# Side chains at the interface of a minibinder and UPF0250 protein OLMES_4130

The binder covers a broad surface of the bacterial UPF0250 protein OLMES_4130: one side of a helix, the neighbouring strands, a polar turn and the extended N-terminal tail. It is a helical minibinder of 91 residues. All structures and outcomes described here are computed predictions, not laboratory measurements.

Target sequence: MSQPEAPKIEFPCDYPIKIIGDAAPDFKDFVVRVLTKHAPDLDHGKITMNSSRNGKFLSVRVTIVATGKPQLEALFEDLKSSGRVHMVL

Starting binder: SKLEEKLYDAMLQFYILYGVSNLPKKTLKKIAKNIASEMKSEEEAKENAKFLKESEDEGMFDDLSKNMQLFLRILRKELLKQAKKIRKESQ

A model of the two together, with the target as the first chain:
């Protein structure tokens, strides 16, 4: 039994995400560009950014409108391909 | 990047399937064991466990749900168990 039973997810839905990467001056702008490509209804006024305790990392928190698994997979692959994103939670 | 890529891919699948859900600890442990079993070398498992610890120490998980924080702690433990298993099997 390699996969536990997952809760049913109904799309479209609001999907909160946290994107963590190395601290850099343009990190938020980079993340917003990728998010806008894959979730164009993004509310830019509700995006927040926090730095880690010692300033090594930055995180961007946002809620997107998720329309399906293919959209989420494309978004996360785009974020990963930059080499700048360590995690999406 | 290769080590981070495997953990990133595993976390992507976790997030897509379970990220908005409150799951029981037993289910979180099962998922974490599955992810840890994808590590093919002792070094890969240890490096991913180290990264999770560094991220936690930097406070990057402090504002996550209690369920997600529990999952990440369990995942680190399962990665360390996998590393030990691989080391014993190579001896």
């Amino acid at each position: 039994m390699s996969q536990p039973e997952a809760p049913k997810i109904e799309f479209p839905c609001d999907y909160p995400i946290k994107i963590i990467g190395d601290a850099a001056p343009d990190f938020k702008d980079f993340v917003v560009r990728v998010l806008t490509k894959h979730a164009p209804d993004l509310d830019h006024g509700k995006i927040t950014m926090n730095s880690s305790r010692n300033g090594k990392f930055l995180s961007v928190r946002v809620t997107i409108v998720a329309t399906g698994k293919p959209q989420l997979e494309a978004l996360f692959e785009d974020l990963k391909s930059s080499g700048r994103v360590h995690m999406v939670l | 990047s290769k080590l981070e890529e495997k953990l990133y891919d595993a976390m992507l699948q976790f997030y897509i399937l379970y990220g908005v859900s409150n799951l029981p600890k037993k289910t979180l442990k099962k998922i974490a064991k599955n992810i840890a079993s994808e590590m093919k070398s002792e070094e890969e498992a240890k490096e991913n466990a180290k990264f999770l610890k560094e991220s936690e120490d930097e406070g990057m998980f402090d504002d996550l749900s209690k369920n997600m924080q529990l999952f990440l702690r369990i995942l680190r433990k399962e990665l360390l168990k996998q590393a030990k298993k691989i080391r014993k099997e190579s001896q």

Each mutant is built on the best design so far, the incumbent, and compared with it. Replacements are always in the binder.

## Glu5Trp and Thr27Trp

Glu5, in helix 1, only grazes target Lys80, while Thr27, in helix 2, rests on target Pro4. With tryptophan at both positions, the mutant scores about level with the incumbent and is set aside. The pose shifts, and Trp5 lies against target Phe76 and Lys80 while Trp27 hardly reaches Pro4, so gains and losses may cancel.

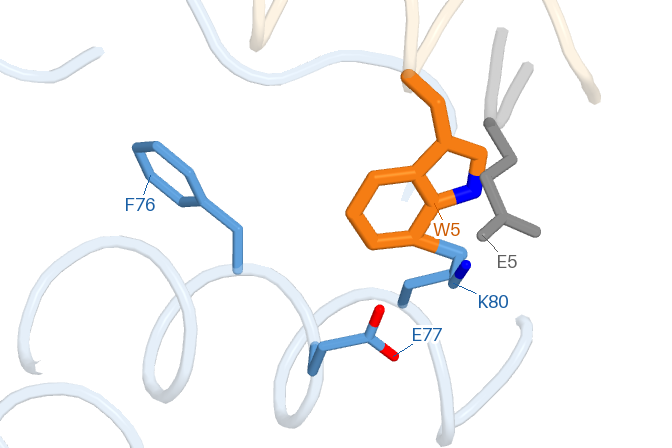
Glu5Trp near target Phe76, Glu77 and Lys80 (blue), with the old side chain gray, the new one orange and the old binder laid onto the new pose. These views use one predicted model apiece and draw its polar contacts as dashes; the text counts only contacts that most of the models share.

## Glu58Arg

Glu58, in helix 3, holds the target's polar turn, hydrogen bonding to Ser52 and Asn54 and pairing backbones with Arg53. Arginine here scores far below the incumbent. The mutant cannot be placed reliably, but a long cation plausibly fits badly beside target Arg53 and Lys56.

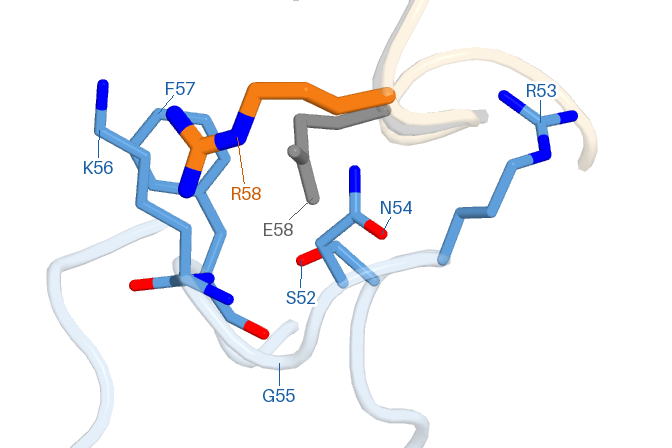
Glu58Arg laid onto the earlier pose, beside target Ser52 through Phe57.

## Glu58Asp

Aspartate shortens the same turn-binding side chain while keeping its charge. The result is essentially a tie, and Glu58 stays. Asp58 retains the hydrogen bonds to target Ser52, Arg53 and Asn54 but no longer reaches Lys56 or Phe57, suggesting that those outer contacts are dispensable.

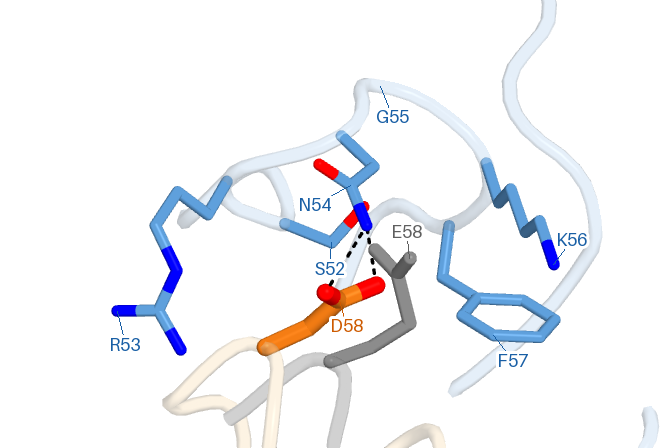
Glu58Asp with target Ser52, Arg53, Asn54 and Phe57.

## Glu58Asn and Met60Asn

Asparagine replaces both Glu58, at the target's turn, and the loop residue Met60, which nestles among target Ile20, Ser52, Phe57 and Ser59. This pair scores far below the incumbent. No dependable pose emerges. Losing methionine's nonpolar surface may contribute, but the two effects cannot be separated.

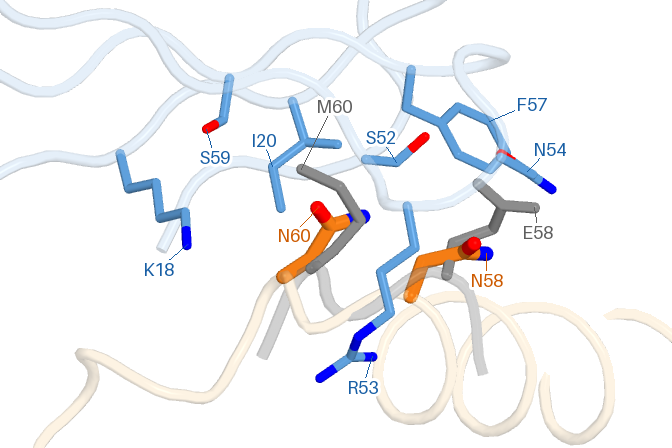
Glu58Asn and Met60Asn with target Ile20, Ser52, Asn54 and Phe57.

## Ser55Leu

Ser55, in helix 3, sits just at the reach of target Phe57 and Met87. The leucine mutant scores far above the incumbent and takes its place. Leu55 presses against both residues, probably filling a hydrophobic space that a small hydroxyl side chain leaves open. The pose shifts too, giving up the salt bridge from binder Asp9 to target Lys80.

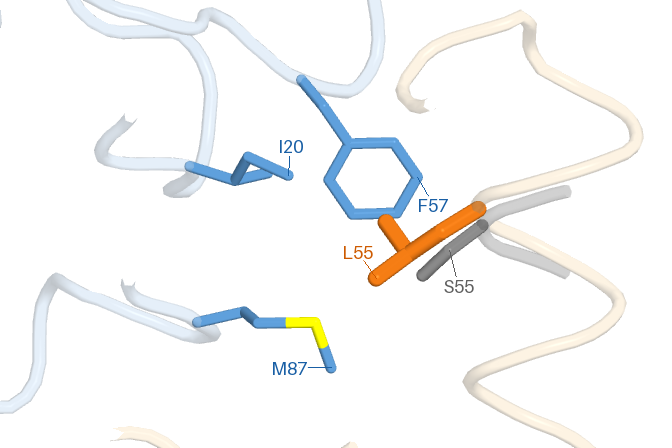
Ser55Leu with target Ile20, Phe57 and Met87.

## Leu12Ala

Leu12, in helix 1, touches target Phe76 in the starting design but has no stable partner in the Leu55 incumbent. Trimming it to alanine scores far above that incumbent, and Ala12 is carried forward. The pose moves again: Ala12 meets Phe76, and binder Tyr8 gains a hydrogen bond to that residue's backbone and contacts with target Val85 and His86. A smaller side chain seems to let helix 1 seat better.

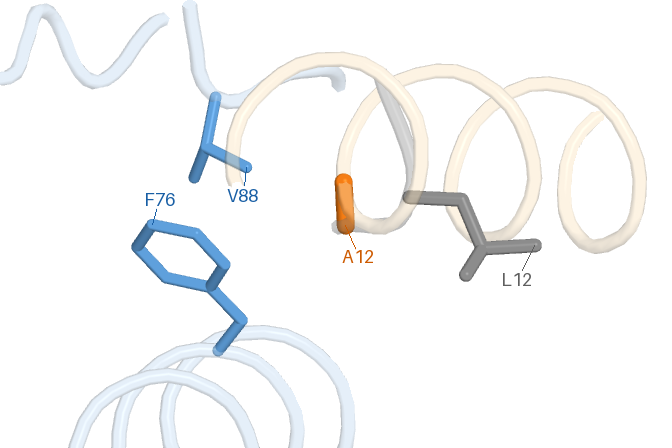
Leu12Ala with target Phe76 and Val88.

## Met11Tyr

Met11, in helix 1, leans on target Met87. With tyrosine there, the design scores far below the incumbent. Tyr11 contacts target Leu89 instead, and binder Tyr8 loses target Val85 and His86. The rigid ring probably demands more room than this spot offers.

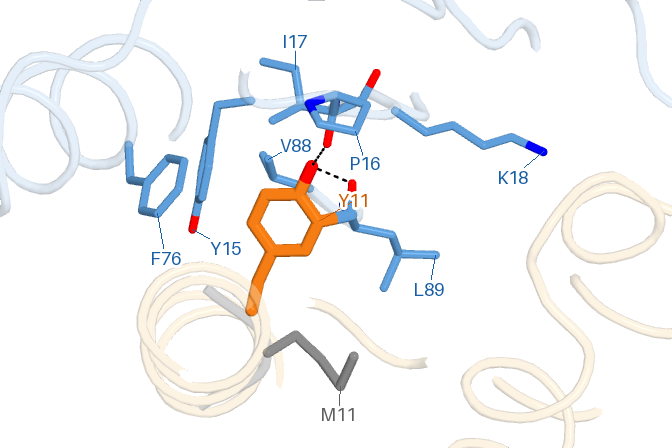
Met11Tyr near target Ile17, Phe76 and Leu89, with the old binder laid onto the new pose.

## Ala12Ser and Tyr15Lys

Ala12 touches target Phe76. Binder Tyr15, a helical turn further on, lies against the target's own Tyr15, Pro16, Ile17 and Leu89. Replacing both makes no appreciable difference, and the incumbent stands. Ser12, still small, keeps the Phe76 contact, while Lys15 preserves the hydrogen bonds to target Tyr15 and Pro16. Position 15 apparently does not require a ring.

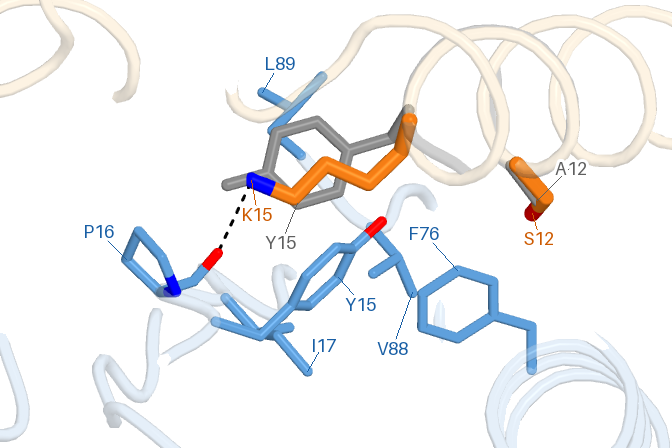
Ala12Ser and Tyr15Lys with target Tyr15, Pro16, Phe76 and Leu89.

## Tyr8Ile

Tyr8 reaches from helix 1 to target Phe76, Lys80 and Val85 through Val88, and hydrogen bonds to the Phe76 backbone. Isoleucine scores far below the incumbent. It retains only Lys80, Val85 and His86, and binder Tyr15 loses its hold on target Pro16 and Ile17. A short, branched side chain likely cannot stand in for tyrosine's broad ring and hydroxyl.

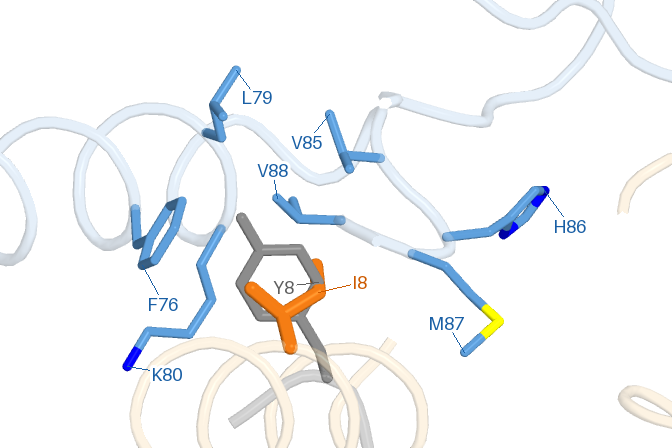
Tyr8Ile with target Phe76, Lys80 and Val85 through Val88.

## Asp63Tyr

Asp63, in the loop after helix 3, forms salt bridges with target Lys18 and Arg61. The tyrosine mutant lands far below the incumbent. Tyr63 finds target Asn50 and the backbone of Ser51, but these contacts appear to be a poor exchange for the charge pairing.

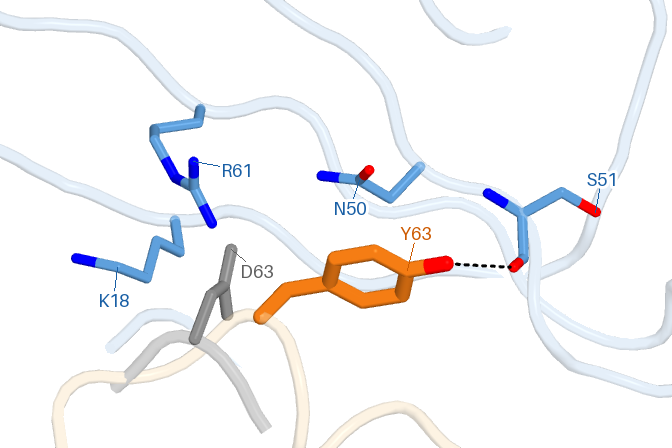
Asp63Tyr with target Lys18, Asn50, Ser51 and Arg61.

## Gln13Arg

Gln13, in helix 1, brushes Gln3 of the target's tail. Arginine scores on a par with the incumbent and is not kept. It finds no lasting partner, consistent with a peripheral position.

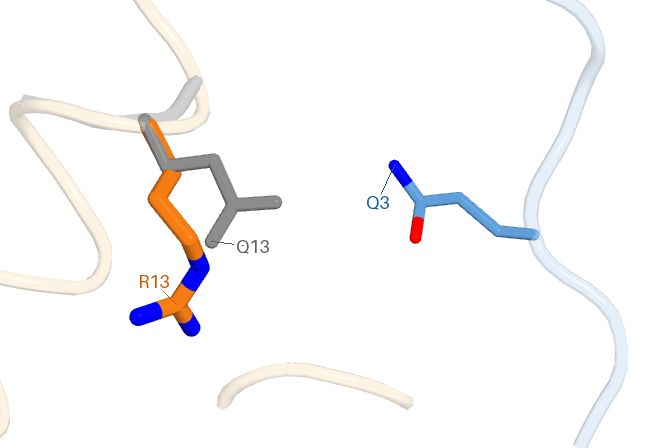
Gln13Arg with target Gln3.

## Met11Ile

Isoleucine puts a branched chain where Met11 meets target Met87. The two designs score about alike, so methionine remains. Ile11 keeps that contact, although binder Leu7 loses its own with Met87. Taken with the tyrosine result, this suggests that the site suits a medium-sized aliphatic residue.

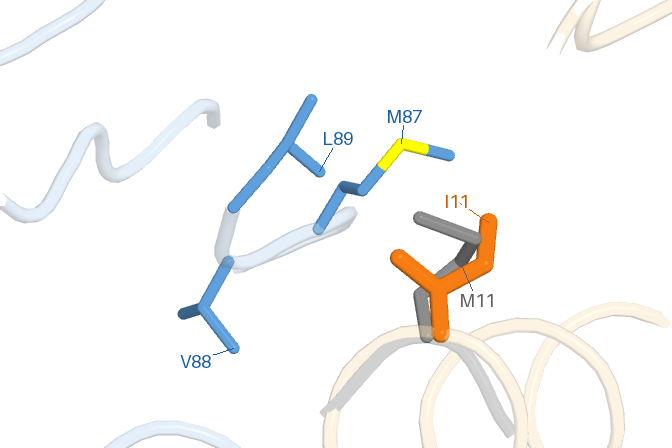
Met11Ile with target Met87, Val88 and Leu89.

## Asn34Arg

Asn34, in helix 2, touches target Met1 and hydrogen bonds to the backbone of Ser2. The mutant roughly matches the incumbent without displacing it. Arg34 gives up both contacts, so the tip of the tail probably contributes little.

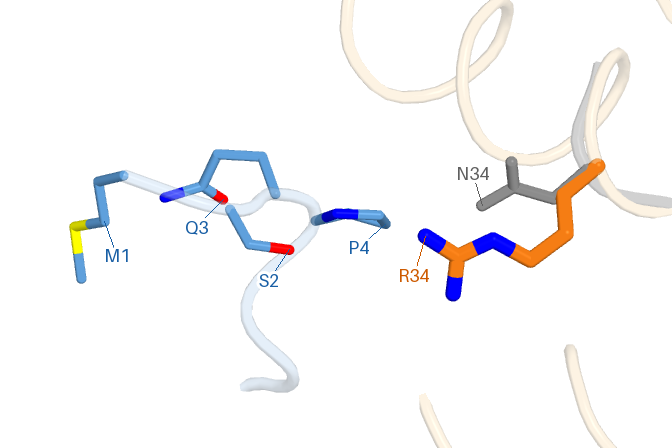
Asn34Arg with target Met1 through Pro4.

## Glu5His and Ser21Phe

In the incumbent, Glu5 lies against target Lys80, and Ser21, in the loop after helix 1, skims target Pro7. Together the replacements score neither clearly above nor below it, and are dropped. His5 keeps the Lys80 contact, and Phe21 covers target Pro7 and Ile9. Added surface along this rim seems to buy little.

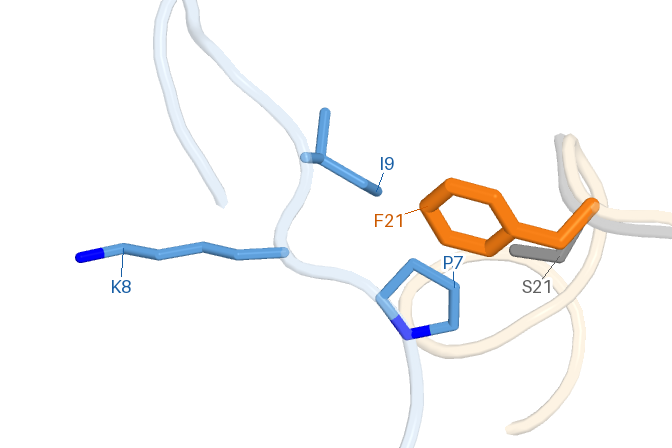
Ser21Phe with target Pro7, Lys8 and Ile9.

## Leu17Phe and Met60Asn

Leu17, in helix 1, contacts target Ala6, while Met60 spans target Ile20, Ser52, Phe57 and Ser59. The double mutant scores below the incumbent. Phe17 switches to target Lys69, and Asn60 keeps only Ile20 and the backbone hydrogen bond to target Lys18. Both mutants containing Asn60 fall short, which hints that methionine's packing matters, though neither isolates it.

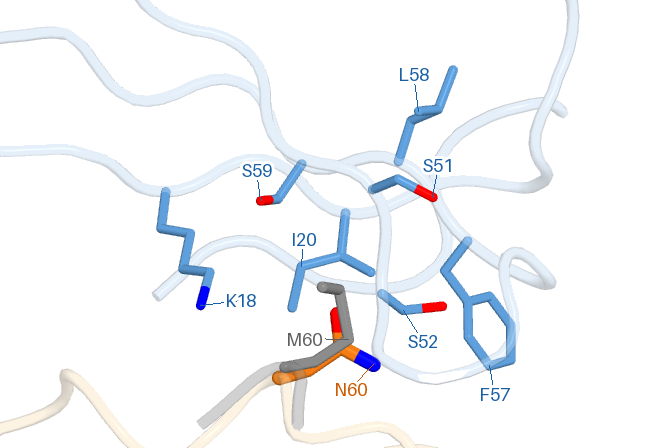
Met60Asn with target Lys18, Ile20, Ser52, Phe57 and Ser59.

## Glu4Arg and Tyr15Arg

In helix 1, Glu4 hydrogen bonds to target His86, and binder Tyr15 sits against target Tyr15, Pro16, Ile17 and Leu89. With arginine at both, the mutant scores above the incumbent and succeeds it. Arg4 makes only glancing contact with His86. Arg15 keeps the hydrogen bonds to target Tyr15 and Pro16 and adds another to the backbone of Leu89. A guanidinium group may suit this spot because it can donate to several oxygens at once, here near the target's C-terminus. Still, the gain belongs to the pair, since neither replacement is tested alone.

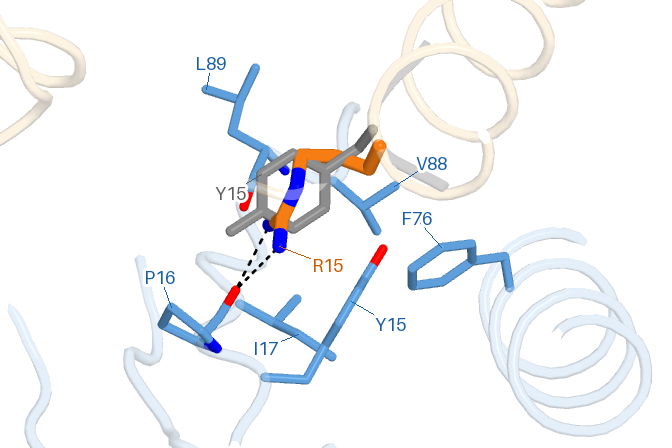
Tyr15Arg with target Tyr15, Pro16, Ile17 and Leu89.

## Glu38Val

Glu38, in helix 2, scarcely reaches target Met1. Valine scores about even with the new incumbent, which stays. Val38 has no consistent contact, again suggesting that the end of the tail matters little.

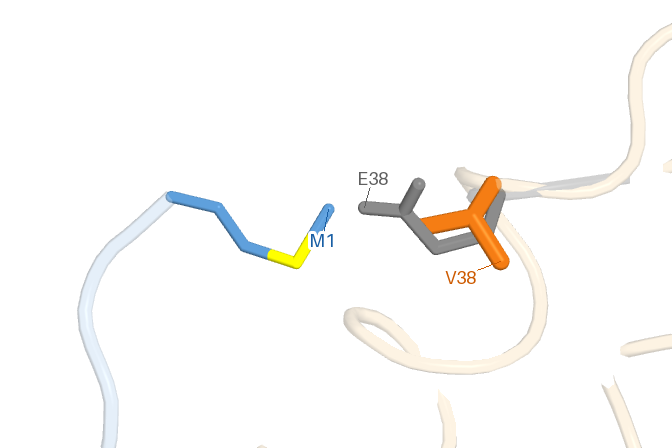
Glu38Val with target Met1.

## Glu58Gln

Glutamine removes the charge from Glu58, which hydrogen bonds to target Ser52 and Asn54. The mutant scores much the same as the incumbent, and glutamate is retained. Gln58 loses the bonds to those side chains but still engages the backbone of target Arg53 and Asn54. A polar fit to the turn thus seems to matter more than negative charge.

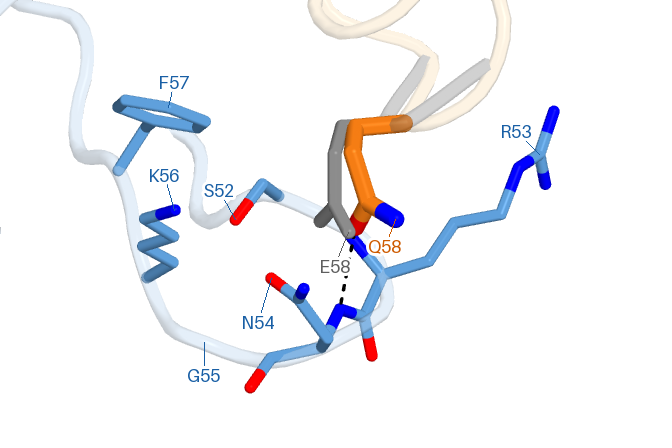
Glu58Gln with target Ser52 through Phe57.

## The best design and what the target wants

The best design carries Glu4Arg, Leu12Ala, Tyr15Arg and Ser55Leu. It scores far above the start, and its interface is predicted with confidence.

Final binder: SKLREKLYDAMAQFRILYGVSNLPKKTLKKIAKNIASEMKSEEEAKENAKFLKELEDEGMFDDLSKNMQLFLRILRKELLKQAKKIRKESQ

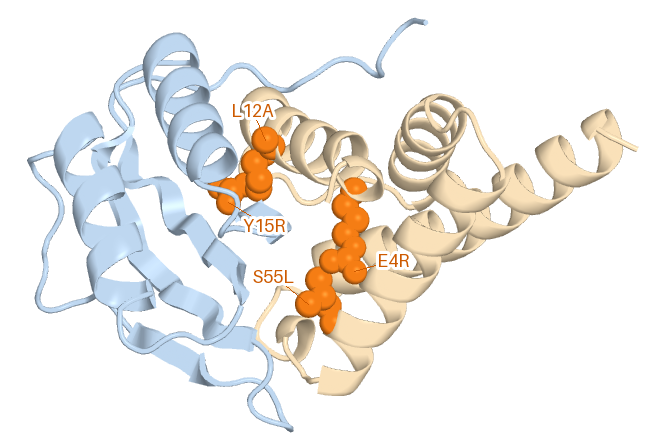
The final complex, with the target pale blue, the binder pale orange and the side chains that differ from the start as orange spheres.

The predictions favor a closely fitted hydrophobic centre over target Phe57, Phe76 and Met87. In the binder, that means leucine at 55, a small residue at 12, tyrosine at 8 and methionine or isoleucine at 11. Methionine at 60 probably belongs with them, although the evidence comes only from paired replacements.

Around that centre, they favor aspartate at binder position 63, facing target Lys18 and Arg61, and glutamate, aspartate or glutamine at 58, against the turn. Binder position 15 accepts a long hydrogen-bond donor, with arginine faring best in the company of Arg4.

They disfavor a ring like tyrosine's at binder position 11, leucine's bulk at 12, isoleucine at 8, arginine at 58 and exchanging the acid at 63 for tyrosine. Replacements facing the target's N-terminal tail make little predicted difference, whether they add contacts or remove them.